A lone tyrosine lies among the leucines and isoleucines of this site on an Arc family DNA-binding protein from Paracoccaceae. Around it, helices and loops offer a mix of oily and charged side chains to a helical minibinder of 93 residues.

Target sequence: MTDSAPKQEPPYGLRMPPDLKARVKAAAEANNRSMNAEIVATLEEKYPAPIDRTQLLGDILEDYWKMTPEERDADLELLREIASNQMAGEDPESLKRILGLYERLAKKAALLGPYSPELADAARGRKNSGQ

Starting binder sequence: SREERRREAERVLKRGILVLGLIMLRPGYSEEELHRLFRLRQKMKEQLKRMEENGEEFDKSEFDLEEVESLIDEEELSPNERRAWRRFKRLIR

This is the structural model for those sequences.
Amino acid sequence: MTDSAPKQEPPYGLRMPPDLKARVKAAAEANNRSMNAEIVATLEEKYPAPIDRTQLLGDILEDYWKMTPEERDADLELLREIASNQMAGEDPESLKRILGLYERLAKKAALLGPYSPELADAARGRKNSGQ
Amino acid sequence: SREERRREAERVLKRGILVLGLIMLRPGYSEEELHRLFRLRQKMKEQLKRMEENGEEFDKSEFDLEEVESLIDEEELSPNERRAWRRFKRLIR
């Protein structure tokens, strides 16, 4: 039978002691987010998912993209040196994979140009004008 | 000057964040080790954000040098990785 709804189950009901609820509410307000977001973030810190290597690569690319062009040029040299030195200490196939990742990251960052919050928002799927 | 010191700290943080991410891509870390490294990296990024957006000075009190030294064995780093990492450690010393 087909599932036509995005979500079939109701939210999980969580009973909280009143004092705890108040403390979580205060923390959520200090962090500018909903109670639900505050609770989920806290639980994810206590019970973290395994580190996703693809997500880590994406985070690294965004950090590299935030650098100025001058900073990126200096760090590209550092990336190449790190990859070359790690090749000296690793088996050849693992090092080829690692070097390829470093070079792909550096190449992608160079193609993106200066960091733009608007372009970052667009990359996250917010499409406004098609321009 | 104070502005020059802040900009230098920002550069050191940016490079430390990059190097730490690249270190985390290496094989051999347990999930617990990766989460500790991830939390340190996030703390560094939060510090950088406050410095860039609010003009705050680097607050070394948010970092524990002994914890940081326990996470990464410098003998396993390349000379350039080690140089960049040591610059970050000097900020929090």
């Amino acid at each position: 039978m087909t599932d036509s709804a995005p979500k079939q189950e109701p939210p999980y009901g969580l009973r909280m002691p009143p004092d705890l609820k108040a403390r979580v509410k205060a923390a959520a307000e200090a962090n500018n987010r909903s109670m639900n977001a505050e609770i989920v973030a806290t639980l994810e810190e206590k019970y973290p998912a395994p580190i996703d290597r693809t997500q880590l690569l994406g985070d690294i690319l965004e950090d590299y993209w935030k650098m100025t062009p001058e900073e990126r040029d200096a760090d590209l040299e550092l990336l190449r040196e790190i990859a070359s030195n790690q090749m000296a200490g690793e088996d050849p196939e693992s090092l080829k994979r690692i070097l390829g990742l470093y070079e792909r990251l550096a190449k992608k960052a160079a193609l993106l140009g200066p960091y733009s919050p608007e372009l970052a928002d667009a990359a996250r799927g917010r499409k406004n004008s098609g321009q | 000057s104070r502005e020059e010191r802040r900009r230098e700290a920002e550069r050191v943080l940016k490079r430390g964040i990059l190097v730490l991410g690249l270190i985390m891509l290496r094989p051999g870390y347990s999930e617990e080790e990766l989460h500790r490294l991830f939390r340190l990296r996030q703390k560094m990024k939060e510090q950088l954000k406050r410095m860039e957006e609010n003009g705050e000075e680097f607050d070394k009190s948010e970092f524990d040098l002994e914890e940081v030294e326990s996470l990464i064995d410098e003998e396993e780093l390349s000379p350039n990785e080690r140089r960049a990492w040591r610059r970050f450690k000097r900020l929090i010393r």

Every structure here is computed, and every outcome comes from comparing predicted interfaces, with nothing measured. Each round makes one or more replacements in the parent, meaning the best design so far. Replacements are always in the binder.

## Round 1

Q: What happens with K14E+E81R, which reverses a charge in both helix 1 and helix 4?

A: The pair underperforms in silico and is dropped. In the parent, binder K14 forms a salt bridge with target E71, while binder E81 rests against target I82 and hydrogen-bonds to target Q86. The variant cannot be placed reliably. A glutamate facing E71 could be repelled, but either replacement may be responsible.

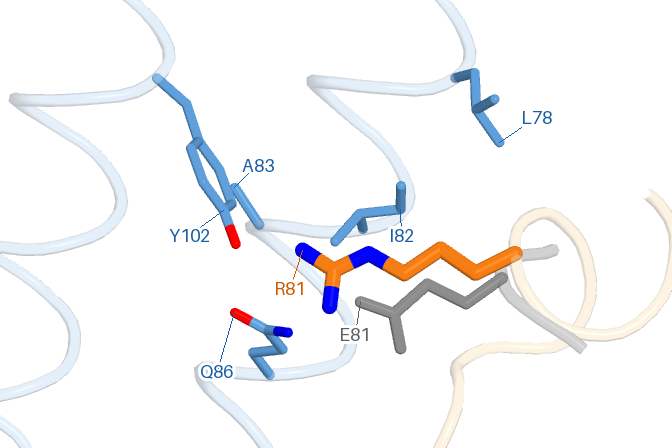
E81R, overlaid on the parent's pose near target L78, I82 and Q86, with the old side chain gray, the new one orange and target residues blue. Dashes in these pictures mark polar contacts in a single prediction; the text goes by what most predictions agree on, which may be fewer bonds.

## Round 2

Q: How does H35Q, in helix 2, compare with the parent?

A: It comes out ahead in the prediction and becomes the new parent. Like the histidine, the glutamine lies against target P48 and I51 and hydrogen-bonds to the backbone of target A49. Elsewhere, binder L22 gains contact with target I82. A flexible amide may fit this loop more comfortably than a ring, though the unchanged local contacts do not show why.

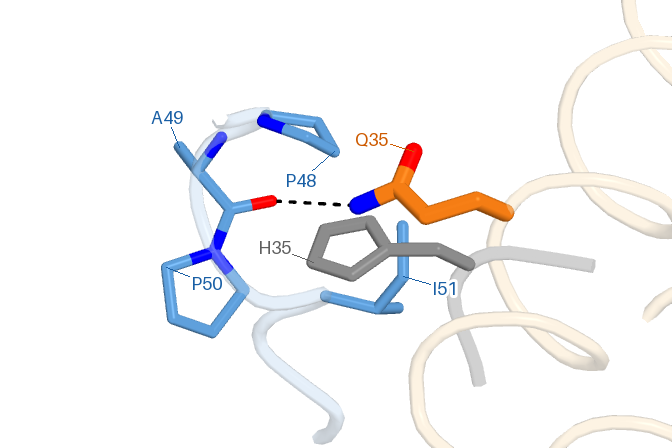
H35Q beside target P48, A49, P50 and I51.

## Round 3

Q: What comes of R26M+F38R, in the loop after helix 1 and in helix 2?

A: The variant draws level in silico, so the parent stays. Binder position 26 keeps touching target Q86 but loses a backbone hydrogen bond to target R53. The arginine at 38 retains the phenylalanine's contact with target I51 and adds hydrogen bonds to the backbone of target A49 and P50. Gain and loss may cancel.

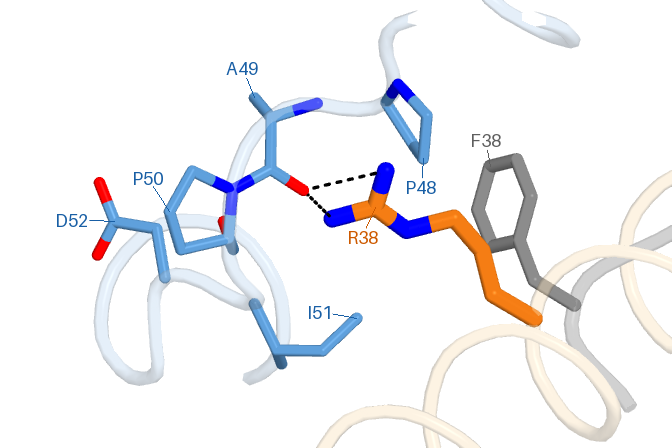
F38R beside the target stretch from P48 to D52.

## Round 4

Q: Does L22N, a leucine-to-asparagine replacement in helix 1, change the picture?

A: It underperforms in silico and is set aside. Binder L22 nestles among target I60, L79 and I82, and with asparagine the model finds no convincing arrangement. A polar amide probably gives up water here without finding hydrogen-bond partners in return.

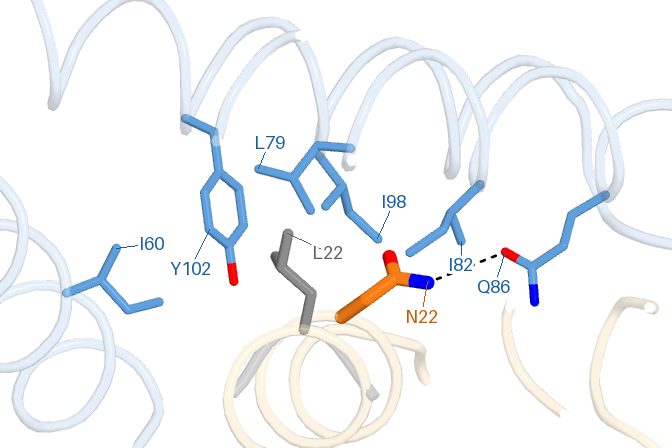
L22N among target I60, L79, I82 and Y102.

## Round 5

Q: Where does K14Y+I23R, with both replacements in helix 1, leave the design?

A: Far behind in the prediction, so the parent is kept. Tyrosine cannot reproduce binder K14's salt bridge with target E71, and binder I23 only grazes target Q86 to begin with. The variant's placement is uncertain, and the two effects cannot be separated.

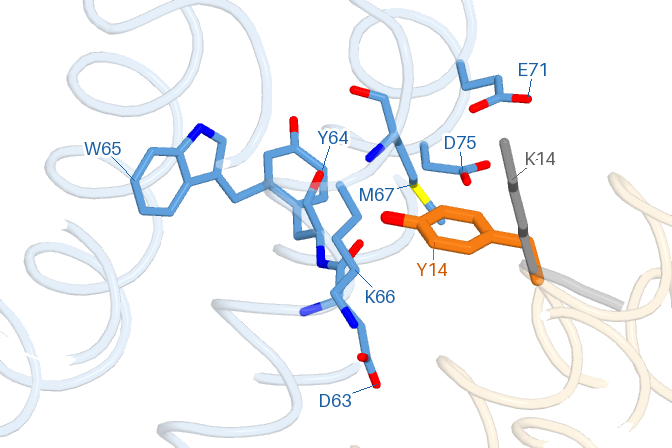
K14Y overlaid on the parent's pose, near target Y64, M67, E71 and D75.

## Round 6

Q: What if two leucines of helix 1 change together, as L22R+L25A?

A: The variant underperforms heavily in silico and is discarded. In the parent, binder L22 meets target I60, L79 and I82, and binder L25 lies across target R53, L56, L57 and I60. No dependable complex emerges afterwards. Arginine brings a charge to an oily surface and alanine leaves space unfilled, so both plausibly contribute.

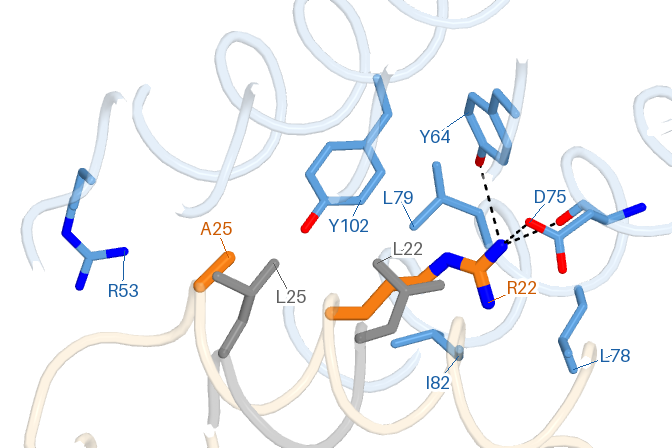
L22R+L25A with target R53, L79, I82 and Y102.

## Round 7

Q: How does E31Y, an aromatic replacement in helix 2, fare?

A: It comes out far behind in the prediction and goes no further. Binder E31 leans on target P50 and hydrogen-bonds to the backbone of target I51. With tyrosine, the model loses confidence in the docking. The bulky ring may be unable to reach that backbone as the carboxylate does.

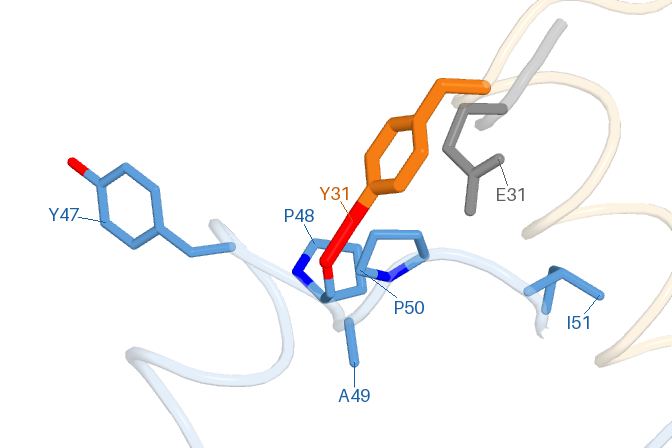
E31Y next to target P48, A49, P50 and I51.

## Round 8

Q: What follows from R41Q, also in helix 2?

A: The variant underperforms by a wide margin in silico, and arginine stays. Binder R41 forms a salt bridge with target D63, whereas the glutamine variant settles nowhere reliably. Glutamine is polar but shorter and neutral, which suggests that this acidic stretch favors a positive charge with reach.

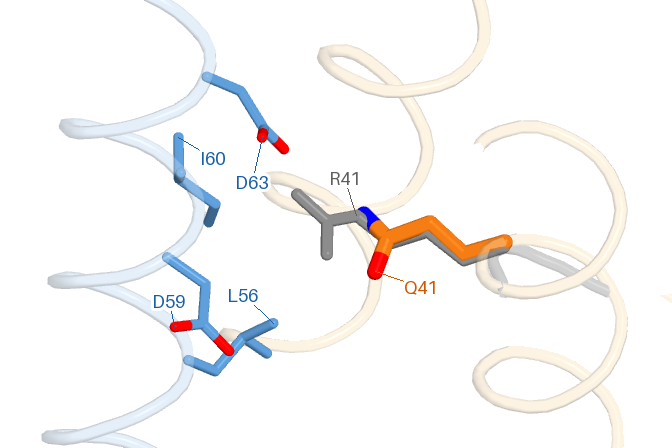
R41Q overlaid on the parent's pose, beside target L56, D59, I60 and D63.

## Round 9

Q: What does L25K do near the end of helix 1?

A: It falls far behind in the prediction and is rejected. Binder L25 covers target R53, L56, L57 and I60, and the lysine version yields no trustworthy placement. Lysine likely matches this hydrophobic patch poorly, and its charge may also be unwelcome near R53.

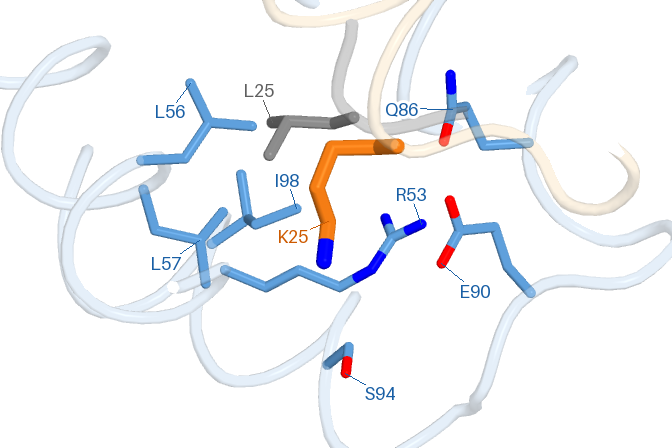
L25K with target R53, L56, L57 and I98.

## Round 10

Q: How does the design respond to L22Q+Q35W, spanning helices 1 and 2?

A: It underperforms badly in silico, leaving the parent in place. Binder L22 ordinarily touches target I60, L79 and I82, while binder Q35 sits against the target's P48–I51 loop and bonds to its backbone. The variant has no well-defined docking. A polar residue at 22 echoes round 4, but the large tryptophan could also crowd the loop.

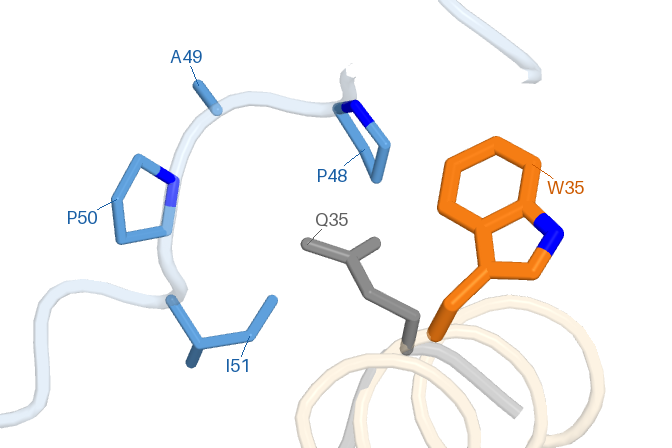
Q35W overlaid on the parent's pose, against target P48, A49, P50 and I51.

## Round 11

Q: What is the result of R41P+E81K, in helices 2 and 4?

A: This pair comes out well behind in the prediction and is abandoned. The parent's binder R41 pairs with target D63, and its E81 touches target I82. The new complex is too uncertain to read. Proline removes the charge, as in round 8, and tends to disrupt helices; the lysine's share is unknown.

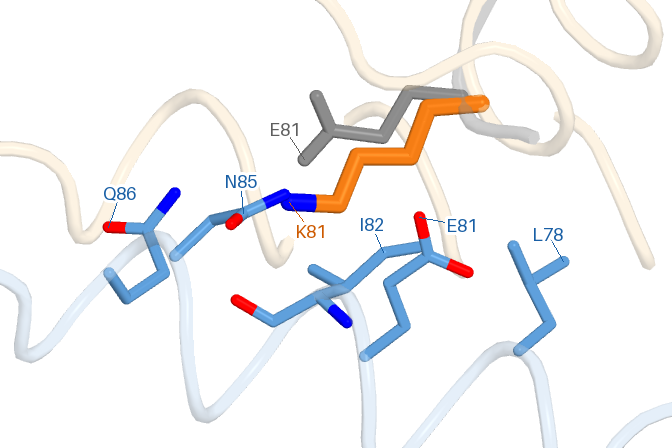
E81K overlaid on the parent's pose, near target L78, E81, I82 and N85.

## Round 12

Q: How about L22F+L25A, which makes one helix 1 side chain larger and another smaller?

A: In silico it underperforms severely, so both leucines remain. The model cannot confidently rebuild their contacts with the target's hydrophobic surface, including L56, I60 and L79. Phenylalanine preserves the oily character at 22, but because L25A accompanies it, we cannot tell whether the ring alone would fit.

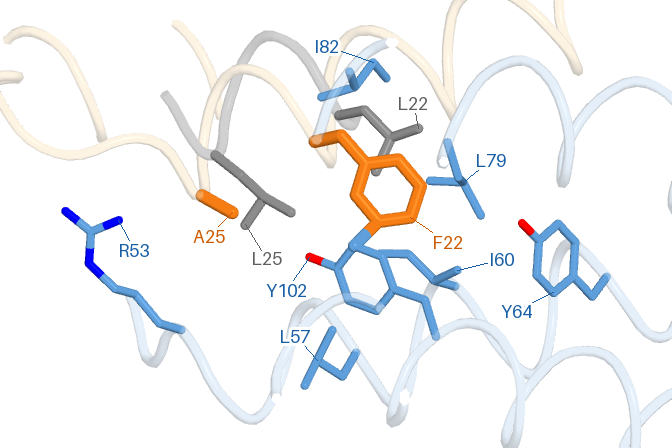
L22F+L25A among target L57, I60, L79, I82 and Y102.

## Round 13

Q: What happens when K14I+R26M replaces two positive residues, in helix 1 and the following loop?

A: The variant comes out behind in the prediction and is not retained. Binder position 14 exchanges its salt bridge with target E71 for contact with target M67. Binder position 26 loses target Q86 and only brushes target R53 and E90, while binder M24 takes over the backbone hydrogen bond to R53. The new contacts apparently fail to repay the old.

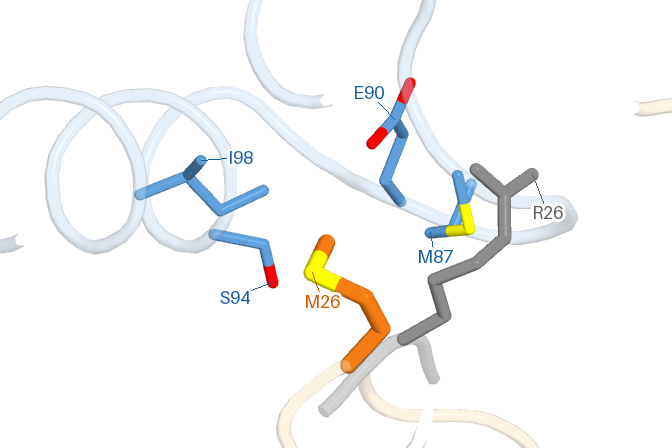
R26M near target M87, E90, S94 and I98, with the parent overlaid on the variant's pose.

## Round 14

Q: What does the charge reversal R11E do in helix 1?

A: It underperforms in silico, and the parent stands. Both arginine and glutamate make only glancing contact with target E71. Repulsion between the acids is possible, but the contacts alone do not explain the drop.

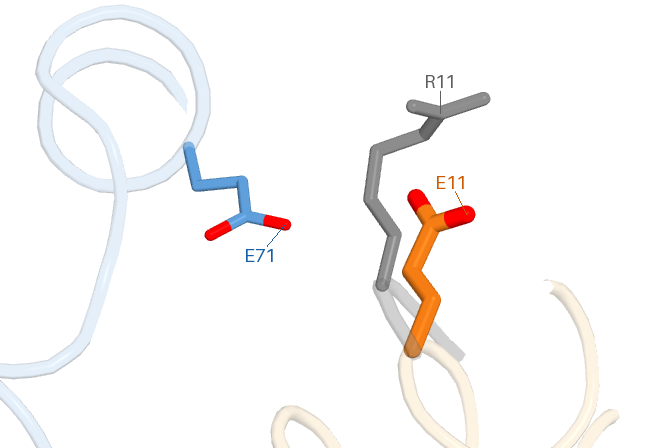
R11E near target E71.

## Round 15

Q: And R11E+R15Q, which adds a second replacement one helical turn along?

A: The pair outperforms the parent by a wide margin in silico and takes its place. Binder position 15 gives up a salt bridge with target D75, and its glutamine settles against target L78 and I82. The pose shifts: binder L18 also gains L78 and I82, and binder G21 makes a backbone hydrogen bond with target Y102. Binder positions 11 and 14 leave target E71, and binder L22 leaves I82.

Comparison with round 14 points to R15Q as the decisive difference, at least alongside R11E. Releasing the salt bridge may let helix 1 seat better on the hydrophobic surface.

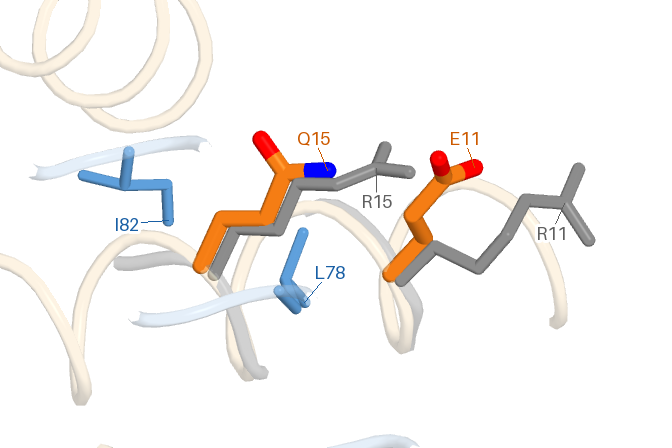
R11E+R15Q with target L78 and I82, the earlier binder overlaid on the variant's pose.

## Round 16

Q: What effect has E57D, which shortens an acidic loop residue?

A: It ties with the parent in the prediction and is not adopted. Neither side chain has lasting contact with the target, consistent with a position outside the interface. Binder E81 loses its contact with target I82 at no evident cost.

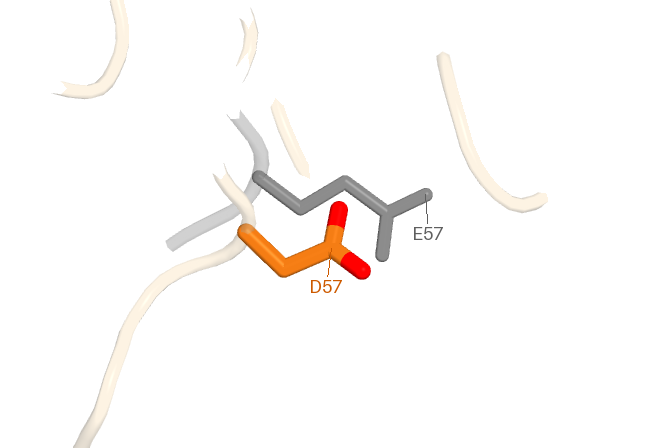
E57D, with no target residue close enough to draw.

## Round 17

Q: How does E75D, the same shortening in the loop before helix 4, turn out?

A: Performance in silico is about the same, so the parent continues. Binder E75 has no persistent partner on the target, and the aspartate just skims target M87. The charge is conserved and the interface seems largely indifferent.

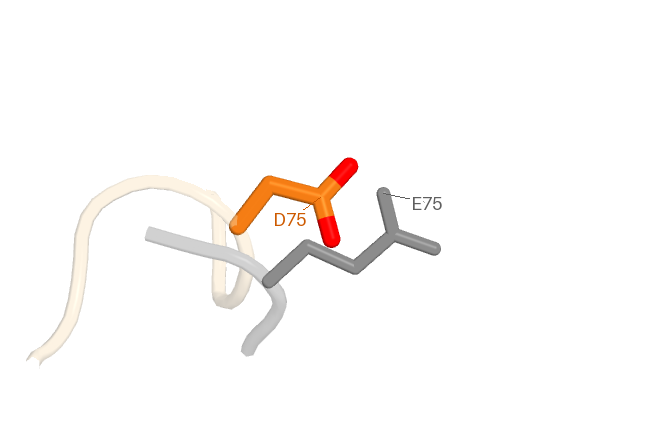
E75D, with no target residue within drawing range.

## Round 18

Q: What does R26M do on its own, in the current parent?

A: It comes out behind in the prediction, and arginine is retained. Binder R26 only lightly meets target M87, E90 and I98. Methionine rests against I98 and makes a backbone hydrogen bond to target R53. However, binder G21 and L25 lose their backbone bonds with target Y102 and R97, and binder E81 leaves target I82. The local gain seems to cost more elsewhere.

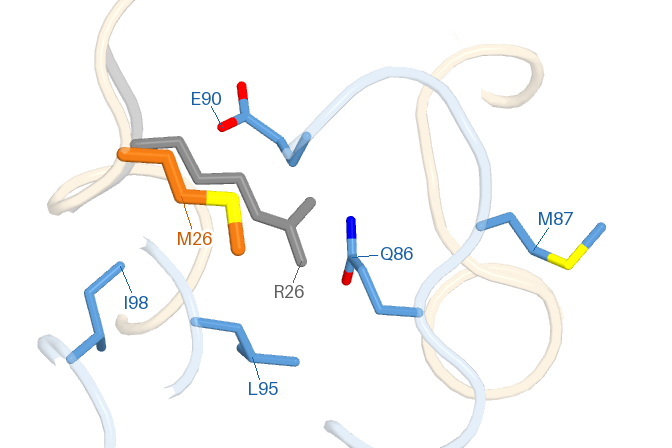
R26M among target Q86, M87, E90, L95 and I98.

## Round 19

Q: What comes of G21K, which gives a helix 1 glycine a long side chain?

A: It underperforms sharply in silico, so glycine stays. The lysine keeps the backbone bond with target Y102, touches target I60, L79 and Y102, hydrogen-bonds to target Y64 and forms a salt bridge with target D75. Binder L22 regains target I82, but binder L25 loses its bond with target R97 and binder R41 leaves target L56. Despite the added contacts, partly burying a charge and displacing neighbors may be too costly.

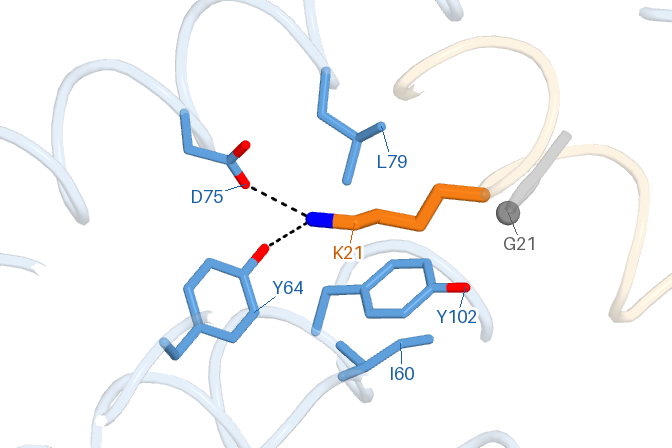
G21K among target I60, Y64, D75, L79 and Y102.

## What the predictions favor

The best design is the round 15 variant, carrying R11E+R15Q+H35Q. It comes out far ahead of the start in the prediction, with a confidently modelled interface.

Final binder sequence: SREERRREAEEVLKQGILVLGLIMLRPGYSEEELQRLFRLRQKMKEQLKRMEENGEEFDKSEFDLEEVESLIDEEELSPNERRAWRRFKRLIR

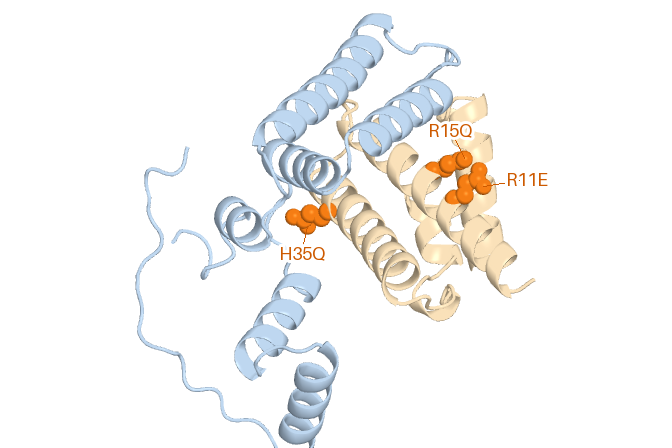
The whole final complex, with the target pale blue, the binder pale orange and side chains that differ from the start as orange spheres.

The predictions favor a hydrophobic center on binder helix 1: L18 against target L78, L79 and I82, L22 against target L79 and A83, and M24 and L25 around target L56, with L25 extending to target I98 and Y102. Glycine suits binder position 21, whose backbone bonds with that tyrosine. At binder position 15, neutral glutamine against target L78 and I82 is preferred to arginine, as tested alongside E11.

On binder helix 2, the predictions favor Q35 and F38 against the target loop around I51, and long positive side chains at 41 and 45 facing target D59 and D63. Binder P79, N80 and E81 complete the edge along target E81 to N85.

They disfavor polar or charged replacements at binder positions 22 and 25, lysine at 21, tyrosine at 31, methionine at 26 and loss of the charge at 41. For this target, preserving the modelled hydrophobic fit appears more useful than simply adding contacts.